# Minibinder design against a Bacteroidota pyridoxamine 5'-phosphate oxidase-like protein

Target, a pyridoxamine 5'-phosphate oxidase-like protein from a Bacteroidota bacterium: MSNLVAVRKYIEEIFKTSRFAVLATEGDGQPHASFIAITPMDSYRALIFATYRNTRKYSNLTRNGKVALLVESGKYLNQTQQDSFVLTAFGHVEEIGIADREFVFNKHLEWHPDLLAFMQTEDCTLVRIKVDTYQIVRGIDDVEWWTIADLDEAEEGDRGN

Starting minibinder, 72 residues: DFEERIEEILQRFKKRVKQAENLDDKQKERILSNAEALAVAQLKAAGSGDDDDDVLFEKFIMTLLFLVFSQY

Predicted structure:
Amino acid sequence: MSNLVAVRKYIEEIFKTSRFAVLATEGDGQPHASFIAITPMDSYRALIFATYRNTRKYSNLTRNGKVALLVESGKYLNQTQQDSFVLTAFGHVEEIGIADREFVFNKHLEWHPDLLAFMQTEDCTLVRIKVDTYQIVRGIDDVEWWTIADLDEAEEGDRGN
Amino acid sequence: DFEERIEEILQRFKKRVKQAENLDDKQKERILSNAEALAVAQLKAAGSGDDDDDVLFEKFIMTLLFLVFSQY
Repeated sequence: MSNLVAVRKYIEEIFKTSRFAVLATEGDGQPHASFIAITPMDSYRALIFATYRNTRKYSNLTRNGKVALLVESGKYLNQTQQDSFVLTAFGHVEEIGIADREFVFNKHLEWHPDLLAFMQTEDCTLVRIKVDTYQIVRGIDDVEWWTIADLDEAEEGDRGN
Repeated sequence: DFEERIEEILQRFKKRVKQAENLDDKQKERILSNAEALAVAQLKAAGSGDDDDDVLFEKFIMTLLFLVFSQY
């Protein structure tokens, strides 16, 4: 409870310093891991990435929308062991309505300006993940689980400034 | 020189992609096109950040590899 503000800051820090994530998908009982450029949206309640549709990851996620994304902090070169942590997001694929596609595209481009050509390539499409839970590991003994309700609670405390 | 180093990395990457046996011609074409665009974007962004050159080179290399991983 007393660390709700600190957990939100860890989530913010990871996404500011790490542009890539490992995406875990599943098809016919076979897990698949892939590498994606990640963009948070909706105050970290959604995560965005772009992918070619003709790929194992896309085929998997259209058949089983449940996914995990693993991100590690990008600061271990310049920081002590205590500043390193790993975040896993668990969530599911959420449709991007036609009216929202341009906004989502522009948000992803804002986070990855150097990927415009990739995002405009034929067969490339955007995927939105609705986050159910964040797991954060900050040390050997320090593992925390955060639901969206926990994020809402932390955000409400922030407004009380 | 930063610009020369980016170009060197790009040309080595392009050579490796052209020689890859596990990529079809369409995959190679889009990787090469996107790698050229990425290099241009990297050079435009280099003067706006305060990052160390080594950090920028690592980011560029990792993003080039991302273009390959994106095929799967």

The site on the target combines nonpolar strand residues (F20, F35, I36, A37) with nearby Y52, L115 and F118. Its polar groups include R19, D114, T121 and the backbone of R56. The binder meets this surface with helix 2, helix 3 and its C-terminus. All structures and binding outcomes here come from a predictive model, and none has been measured.

## L38→F, M62→F, L67→V

The first mutant changes three nonpolar binder residues. L38 in helix 2 rests on target D114, while M62 and L67 in helix 3 touch target F35 and F118, respectively. It comes out far behind the start in the prediction. F38 adds target L115, but F62 shifts to target F20 and V67 loses steady contact. Valine may be too short to reach, though its share of the loss is unknown.

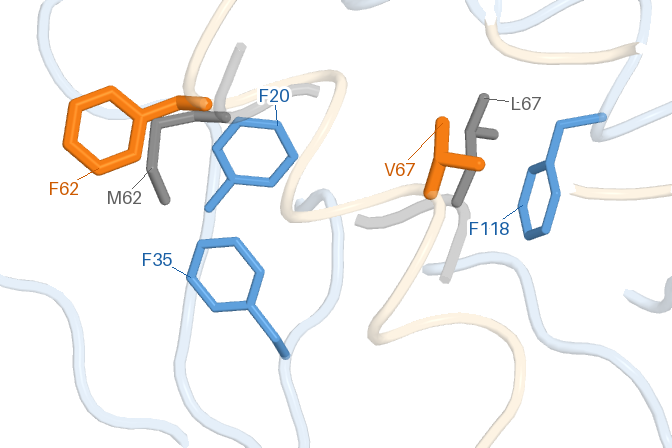
M62→F and L67→V with target F20, F35 and F118, showing old side chains in gray, new ones in orange and target residues in blue. Throughout, dashed lines are the polar contacts of just the one model drawn; some don't hold up in repeat predictions, and the text doesn't count them.

## R30→Q, T63→S, Y72→F

Binder R30 lies against target Y52 and T121, T63 hydrogen-bonds to target R19 and touches F20, and Y72 pairs its backbone with that of target R56. The changes are predicted to diminish binding. Both hydrogen bonds survive, but Q30 only grazes its partners, S63 leaves target F20, and binder N34 loses its bond to target T121. The shorter side chains probably cover the site less well.

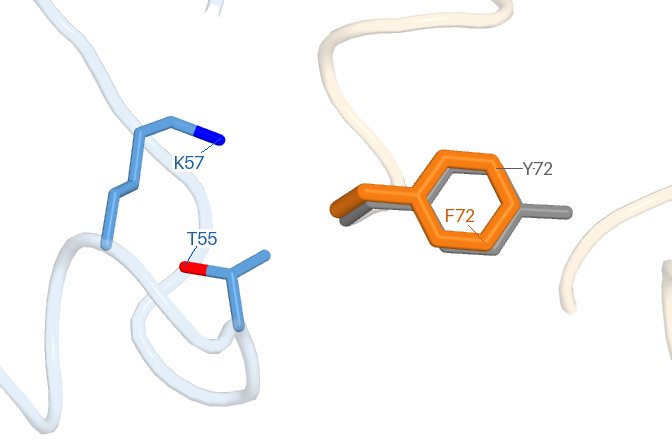
Y72→F beside target T55 and K57.

## T63→I, F66→Y, L67→I

In helix 3, F66 sits among target F20, F35, I36, A37, L115 and F118, flanked by T63 on target R19 and L67 on target F118. This mutant is far less likely to bind, by the model, and has no reliable placement. Burying a tyrosine hydroxyl in a nonpolar pocket could be costly, as could removing the threonine hydroxyl.

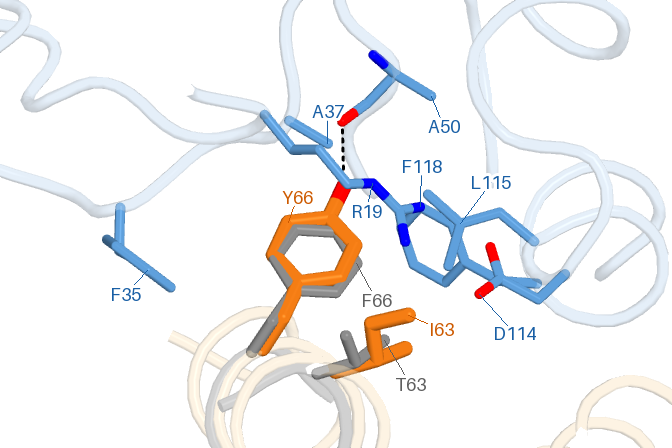
F66→Y and T63→I with target R19, F35, A37, D114, L115 and F118.

## T63→L, S70→W

Both changes replace small polar binder residues: T63, which meets target R19 and F20, and S70, which touches target F118. The pair is predicted to destabilize the complex greatly. W70 reaches target L115 and bonds to the F35 backbone, but L63 cannot bond to target R19, and binder M62 comes off target F35. The bulky indole may push helix 3 out of position.

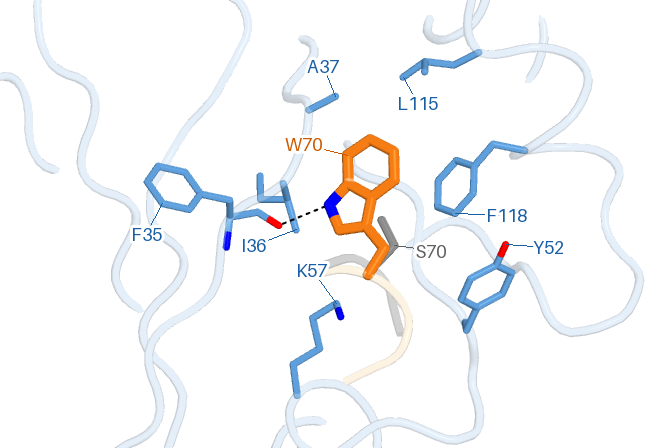
S70→W among target F35, Y52, K57, L115 and F118.

## R30→K, G47→E, S70→A, Y72→F

Binder R30 touches target Y52 and T121, S70 touches target F118, and Y72 bonds to target R56. G47 has no lasting contact. The mutant comes out about level in the prediction, so the start remains the current lead. K30 and F72 preserve the old contacts, A70 adds target Y52, and E47 stays off the interface. The changes at the site seem mild enough to be tolerated.

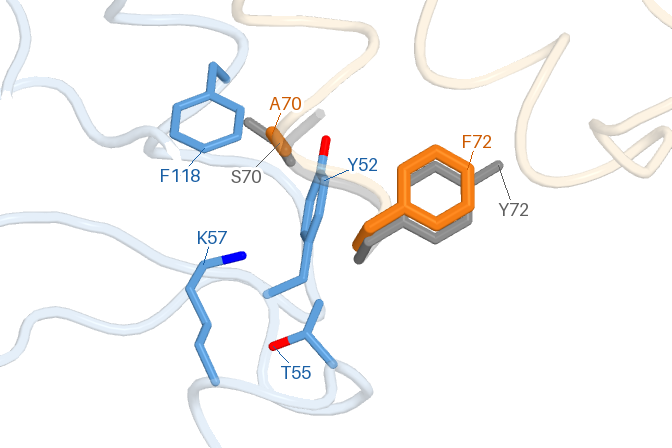
S70→A and Y72→F with target Y52, T55, K57 and F118.

## N34→M, L38→K, E58→I

In helix 2, N34 hydrogen-bonds to target Y52 and T121 and leans on F118, while L38 covers target D114. Binder E58 has no steady partner. By the model, binding becomes far less likely, and no dependable pose emerges. Methionine cannot reproduce the bonds of the asparagine amide, which is one plausible cause.

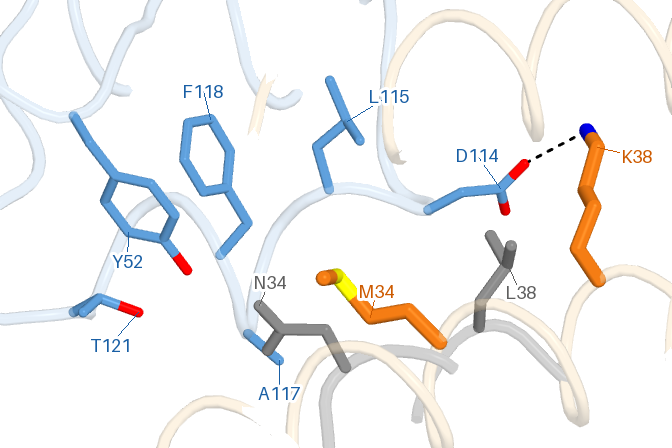
N34→M and L38→K with target Y52, D114, F118 and T121.

## R30→F, K59→R, F69→Y, Q71→M

Binder R30 rests on target Y52 and T121, K59 lies near the like-charged target R19, and F69 touches target F35. Q71 skims target Y52, N54 and T55. Together the changes are predicted to diminish binding sharply. The model cannot place this mutant with confidence, so no contacts reveal which change is responsible.

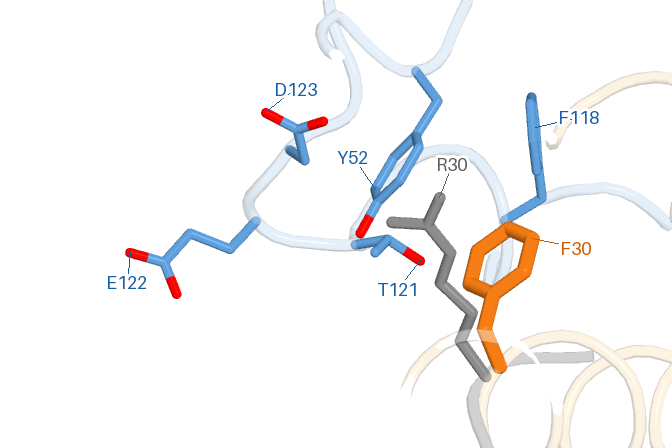
R30→F with target Y52, F118, T121, E122 and D123.

## A37→G, F69→I

The binder's A37 just brushes target A117, and its F69 lies on target F35. The mutant falls behind in the prediction. I69 still touches target F35, whereas G37 has no regular contact. Glycine and β-branched isoleucine both tend to suit helices less than alanine does, and the glycine in particular may loosen helix 2.

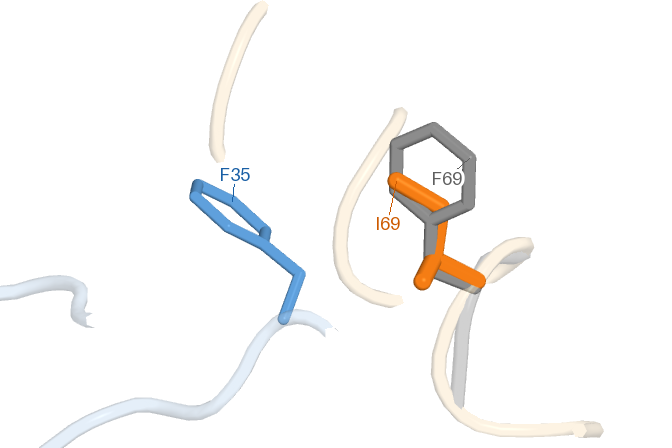
F69→I beside target F35.

## A41→Y, S70→V

Binder A41 touches target D114 from helix 2, and S70 touches target F118 from the end of helix 3. The changes are predicted to boost binding, and both pass into the current lead. Y41 spreads over target P113 and D114. V70 contacts target Y52 and F118, and its backbone hydrogen-bonds to target K57. Both side chains probably fill spare room, though neither is tested alone.

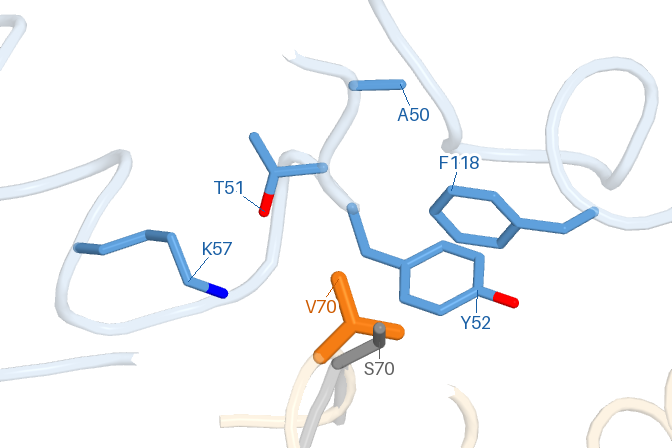
S70→V with target A50, T51, Y52, K57 and F118.

## I9→V, Q42→Y, F69→A, Y72→W

Binder I9 in helix 1 is off the interface, and Q42 hardly reaches target D114. F69 rests on target F35, and Y72 bonds to the backbone of target R56. This mutant is more likely to bind, by the model, and becomes the current lead.

Y42 lies against target D114 and hydrogen-bonds to it, while binder T63 now bonds to both target R19 and D114. A69 and W72 keep the old contacts, so touching target F35 does not require a ring. The added bonds to the aspartate are a likely source of the gain.

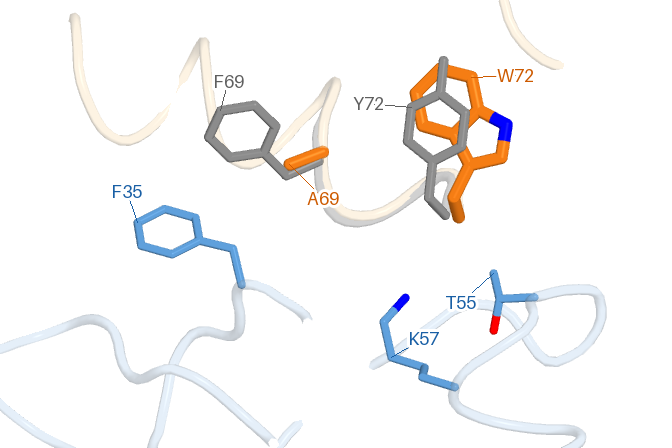
Y72→W and F69→A with target F35, T55 and K57.

## N34→I, K59→D, T63→Y

In the current lead, N34 bonds to target Y52 and T121, T63 bridges target R19 and D114, and K59 grazes target R19. The changes are predicted to destabilize the complex. D59 forms a salt bridge with target R19, and Y63 packs broadly and bonds to target H112. The original hydrogen bonds at binder positions 34 and 63 vanish, however, and the new contacts apparently do not compensate.

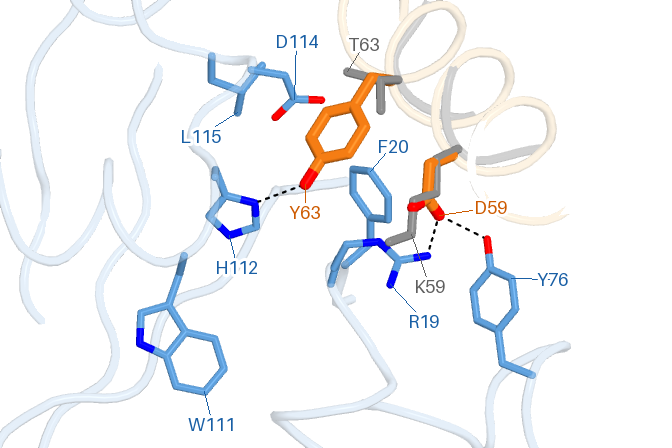
T63→Y and K59→D with target R19, F20, H112, D114 and L115.

## L67→F, V70→A, Q71→M, W72→F

Near the binder's C-terminus, L67, V70 and Q71 together cover target F118 and Y52, and W72 bonds to target R56. The prediction puts this mutant behind the current lead. F67 adds target L115, but A70 lacks the backbone bond to target K57. Binder N34 and T63 also lose their bonds to target T121 and D114, respectively, suggesting that the repacked helix sits differently.

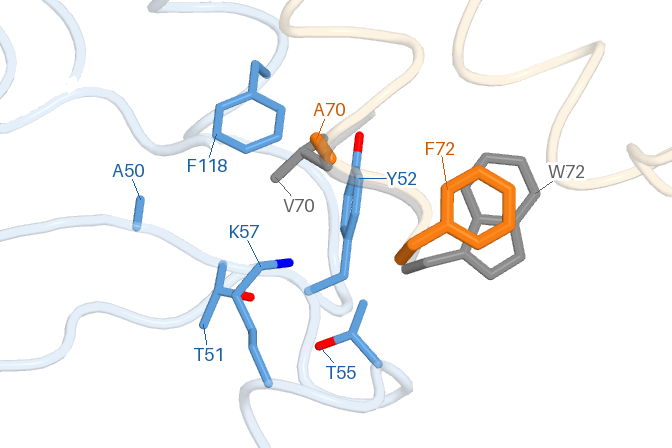
V70→A and W72→F with target Y52, T55, K57 and F118.

## L38→H, K59→L, F66→M, W72→N

Binder L38 touches target D114, K59 skims target R19, F66 fills the nonpolar pocket, and W72 pairs with target R56. A large drop in binding is predicted. M66 misses target A37 and F118, and N72 bonds to target K57 instead of R56. H38 bonds to target D114, while binder Y42 and T63 lose their hydrogen bonds. An underfilled pocket and a disrupted polar network may both contribute.

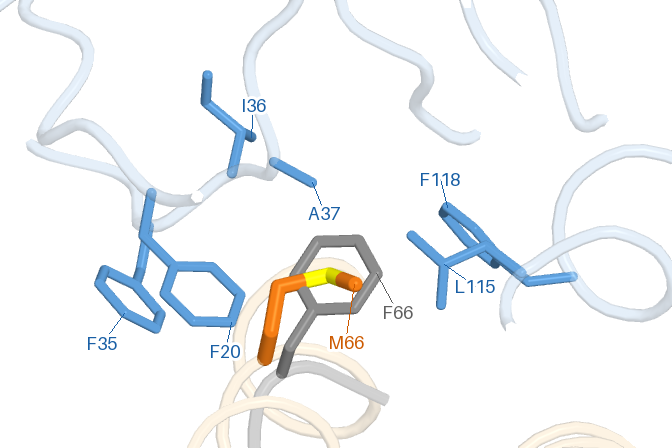
F66→M among target F20, F35, I36, A37, L115 and F118.

## E58→K, K59→R, T63→Q, Q71→S

Binder T63 links target R19 and D114, and Q71 leans on target Y52. E58 and K59 make little or no contact. The mutant comes out far behind in the prediction. Q63 bonds to target D114 but not R19, and S71 scarcely reaches the target. K58 and R59 find no steady partner, and the extra positive charge may be unfavorable near target R19.

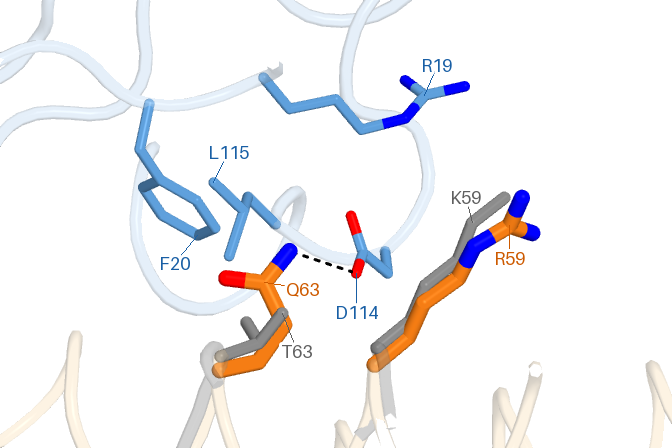
T63→Q and K59→R with target R19, F20, D114 and L115.

## R30→K, E58→R, F66→L, V70→L

Binder F66 occupies the pocket, V70 meets target Y52 and F118, R30 rests on target Y52 and T121, and E58 is free. The changes are predicted to destabilize the complex severely. K30 gains a salt bridge to target D123, R58 brushes target L77, and L70 keeps valine's contacts. Like methionine, L66 fails to reach target A37 and F118, which suggests that the pocket needs the full phenyl ring.

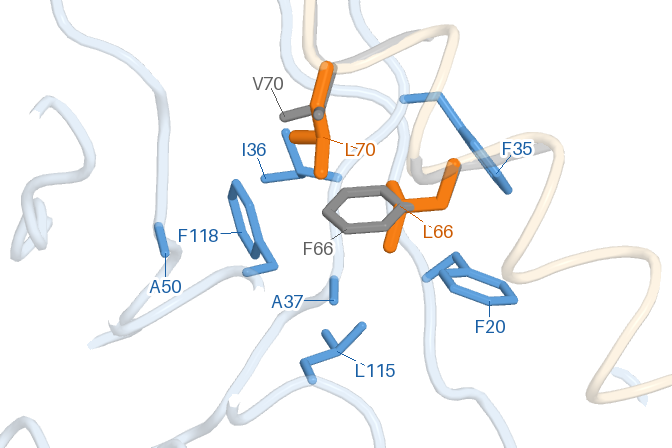
F66→L and V70→L with target F20, F35, I36, A37, L115 and F118.

## V40→A, I61→E, L65→K

None of these nonpolar binder residues, V40 in helix 2 and I61 and L65 in helix 3, touches the target consistently. The mutant comes out ahead in the prediction, and all three changes join the current lead. The new residues also stay off the target, so contacts do not explain the gain. E61 and K65 are about a helical turn apart and might steady the helix by pairing their charges.

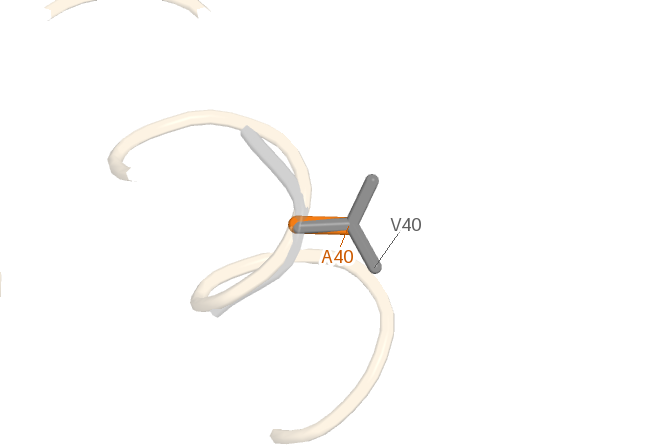
V40→A, with no target residue near enough to draw.

## R30→V, N34→T, L67→W

Binder R30 and N34 both engage target Y52 and T121, and N34 and L67 touch target F118. By the model, this mutant is much less likely to bind, and its position on the target is uncertain. Short, branched side chains may fail to reach from helix 2, and tryptophan may crowd target F118.

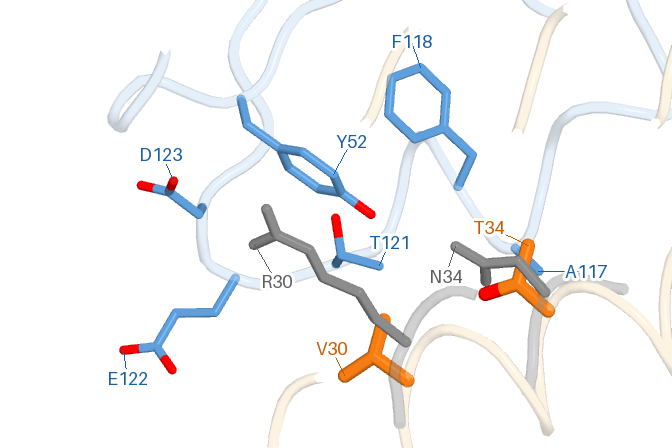
N34→T and R30→V with target Y52, A117, F118, T121 and D123.

## A37→I, E58→V

Binder A37 makes only glancing contact with target A117, as E58 does with target Y76 and L77. The pair is predicted to diminish binding. I37 and V58 settle against target A117 and L77, respectively, but binder N34 loses its bond to target Y52 and L67 leaves target F118. Added packing at the rim seems to disturb more central contacts.

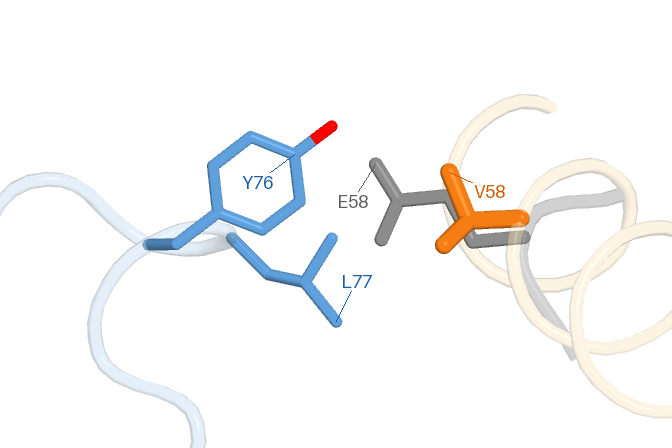
E58→V beside target Y76 and L77.

## The final design and what the target wants

The best design is the V40→A, I61→E, L65→K mutant, which also carries I9→V, A41→Y, Q42→Y, F69→A, S70→V and Y72→W. It comes out far ahead of the start in the prediction, with a confidently modelled interface.

Final sequence: DFEERIEEVLQRFKKRVKQAENLDDKQKERILSNAEALAAYYLKAAGSGDDDDDVLFEKFEMTLKFLVAVQW

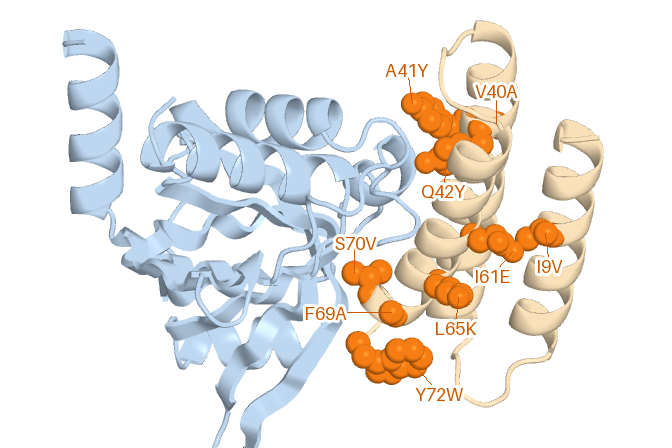
The final complex, with the target in pale blue, the binder in pale orange and side chains that differ from the start as orange spheres.

Every mutant combines changes, so preferences at single positions are inferences. At the core, the predictions favor phenylalanine at binder position 66, in the pocket of target F20, F35, I36, A37, L115 and F118. Around it they favor moderately sized nonpolar binder residues: M62, L67 and V70. Alanine suffices at 69, and an aromatic residue at 72 preserves the backbone bond to target R56.

For polar contacts, they favor binder N34 bonding to target Y52 and T121, backed by a long arginine or lysine at 30, and binder T63 bridging target R19 and D114. Binder L38, Y41 and Y42 cover target D114, with Y42 adding a hydrogen bond. Away from the interface, smaller or charged residues can replace nonpolar ones.

The predictions disfavor designs that replace binder N34, T63 or F66, or put large rings at 62, 67 or 70. They also argue against gaining a salt bridge or rim contact at the cost of the filled pocket or the established hydrogen bonds.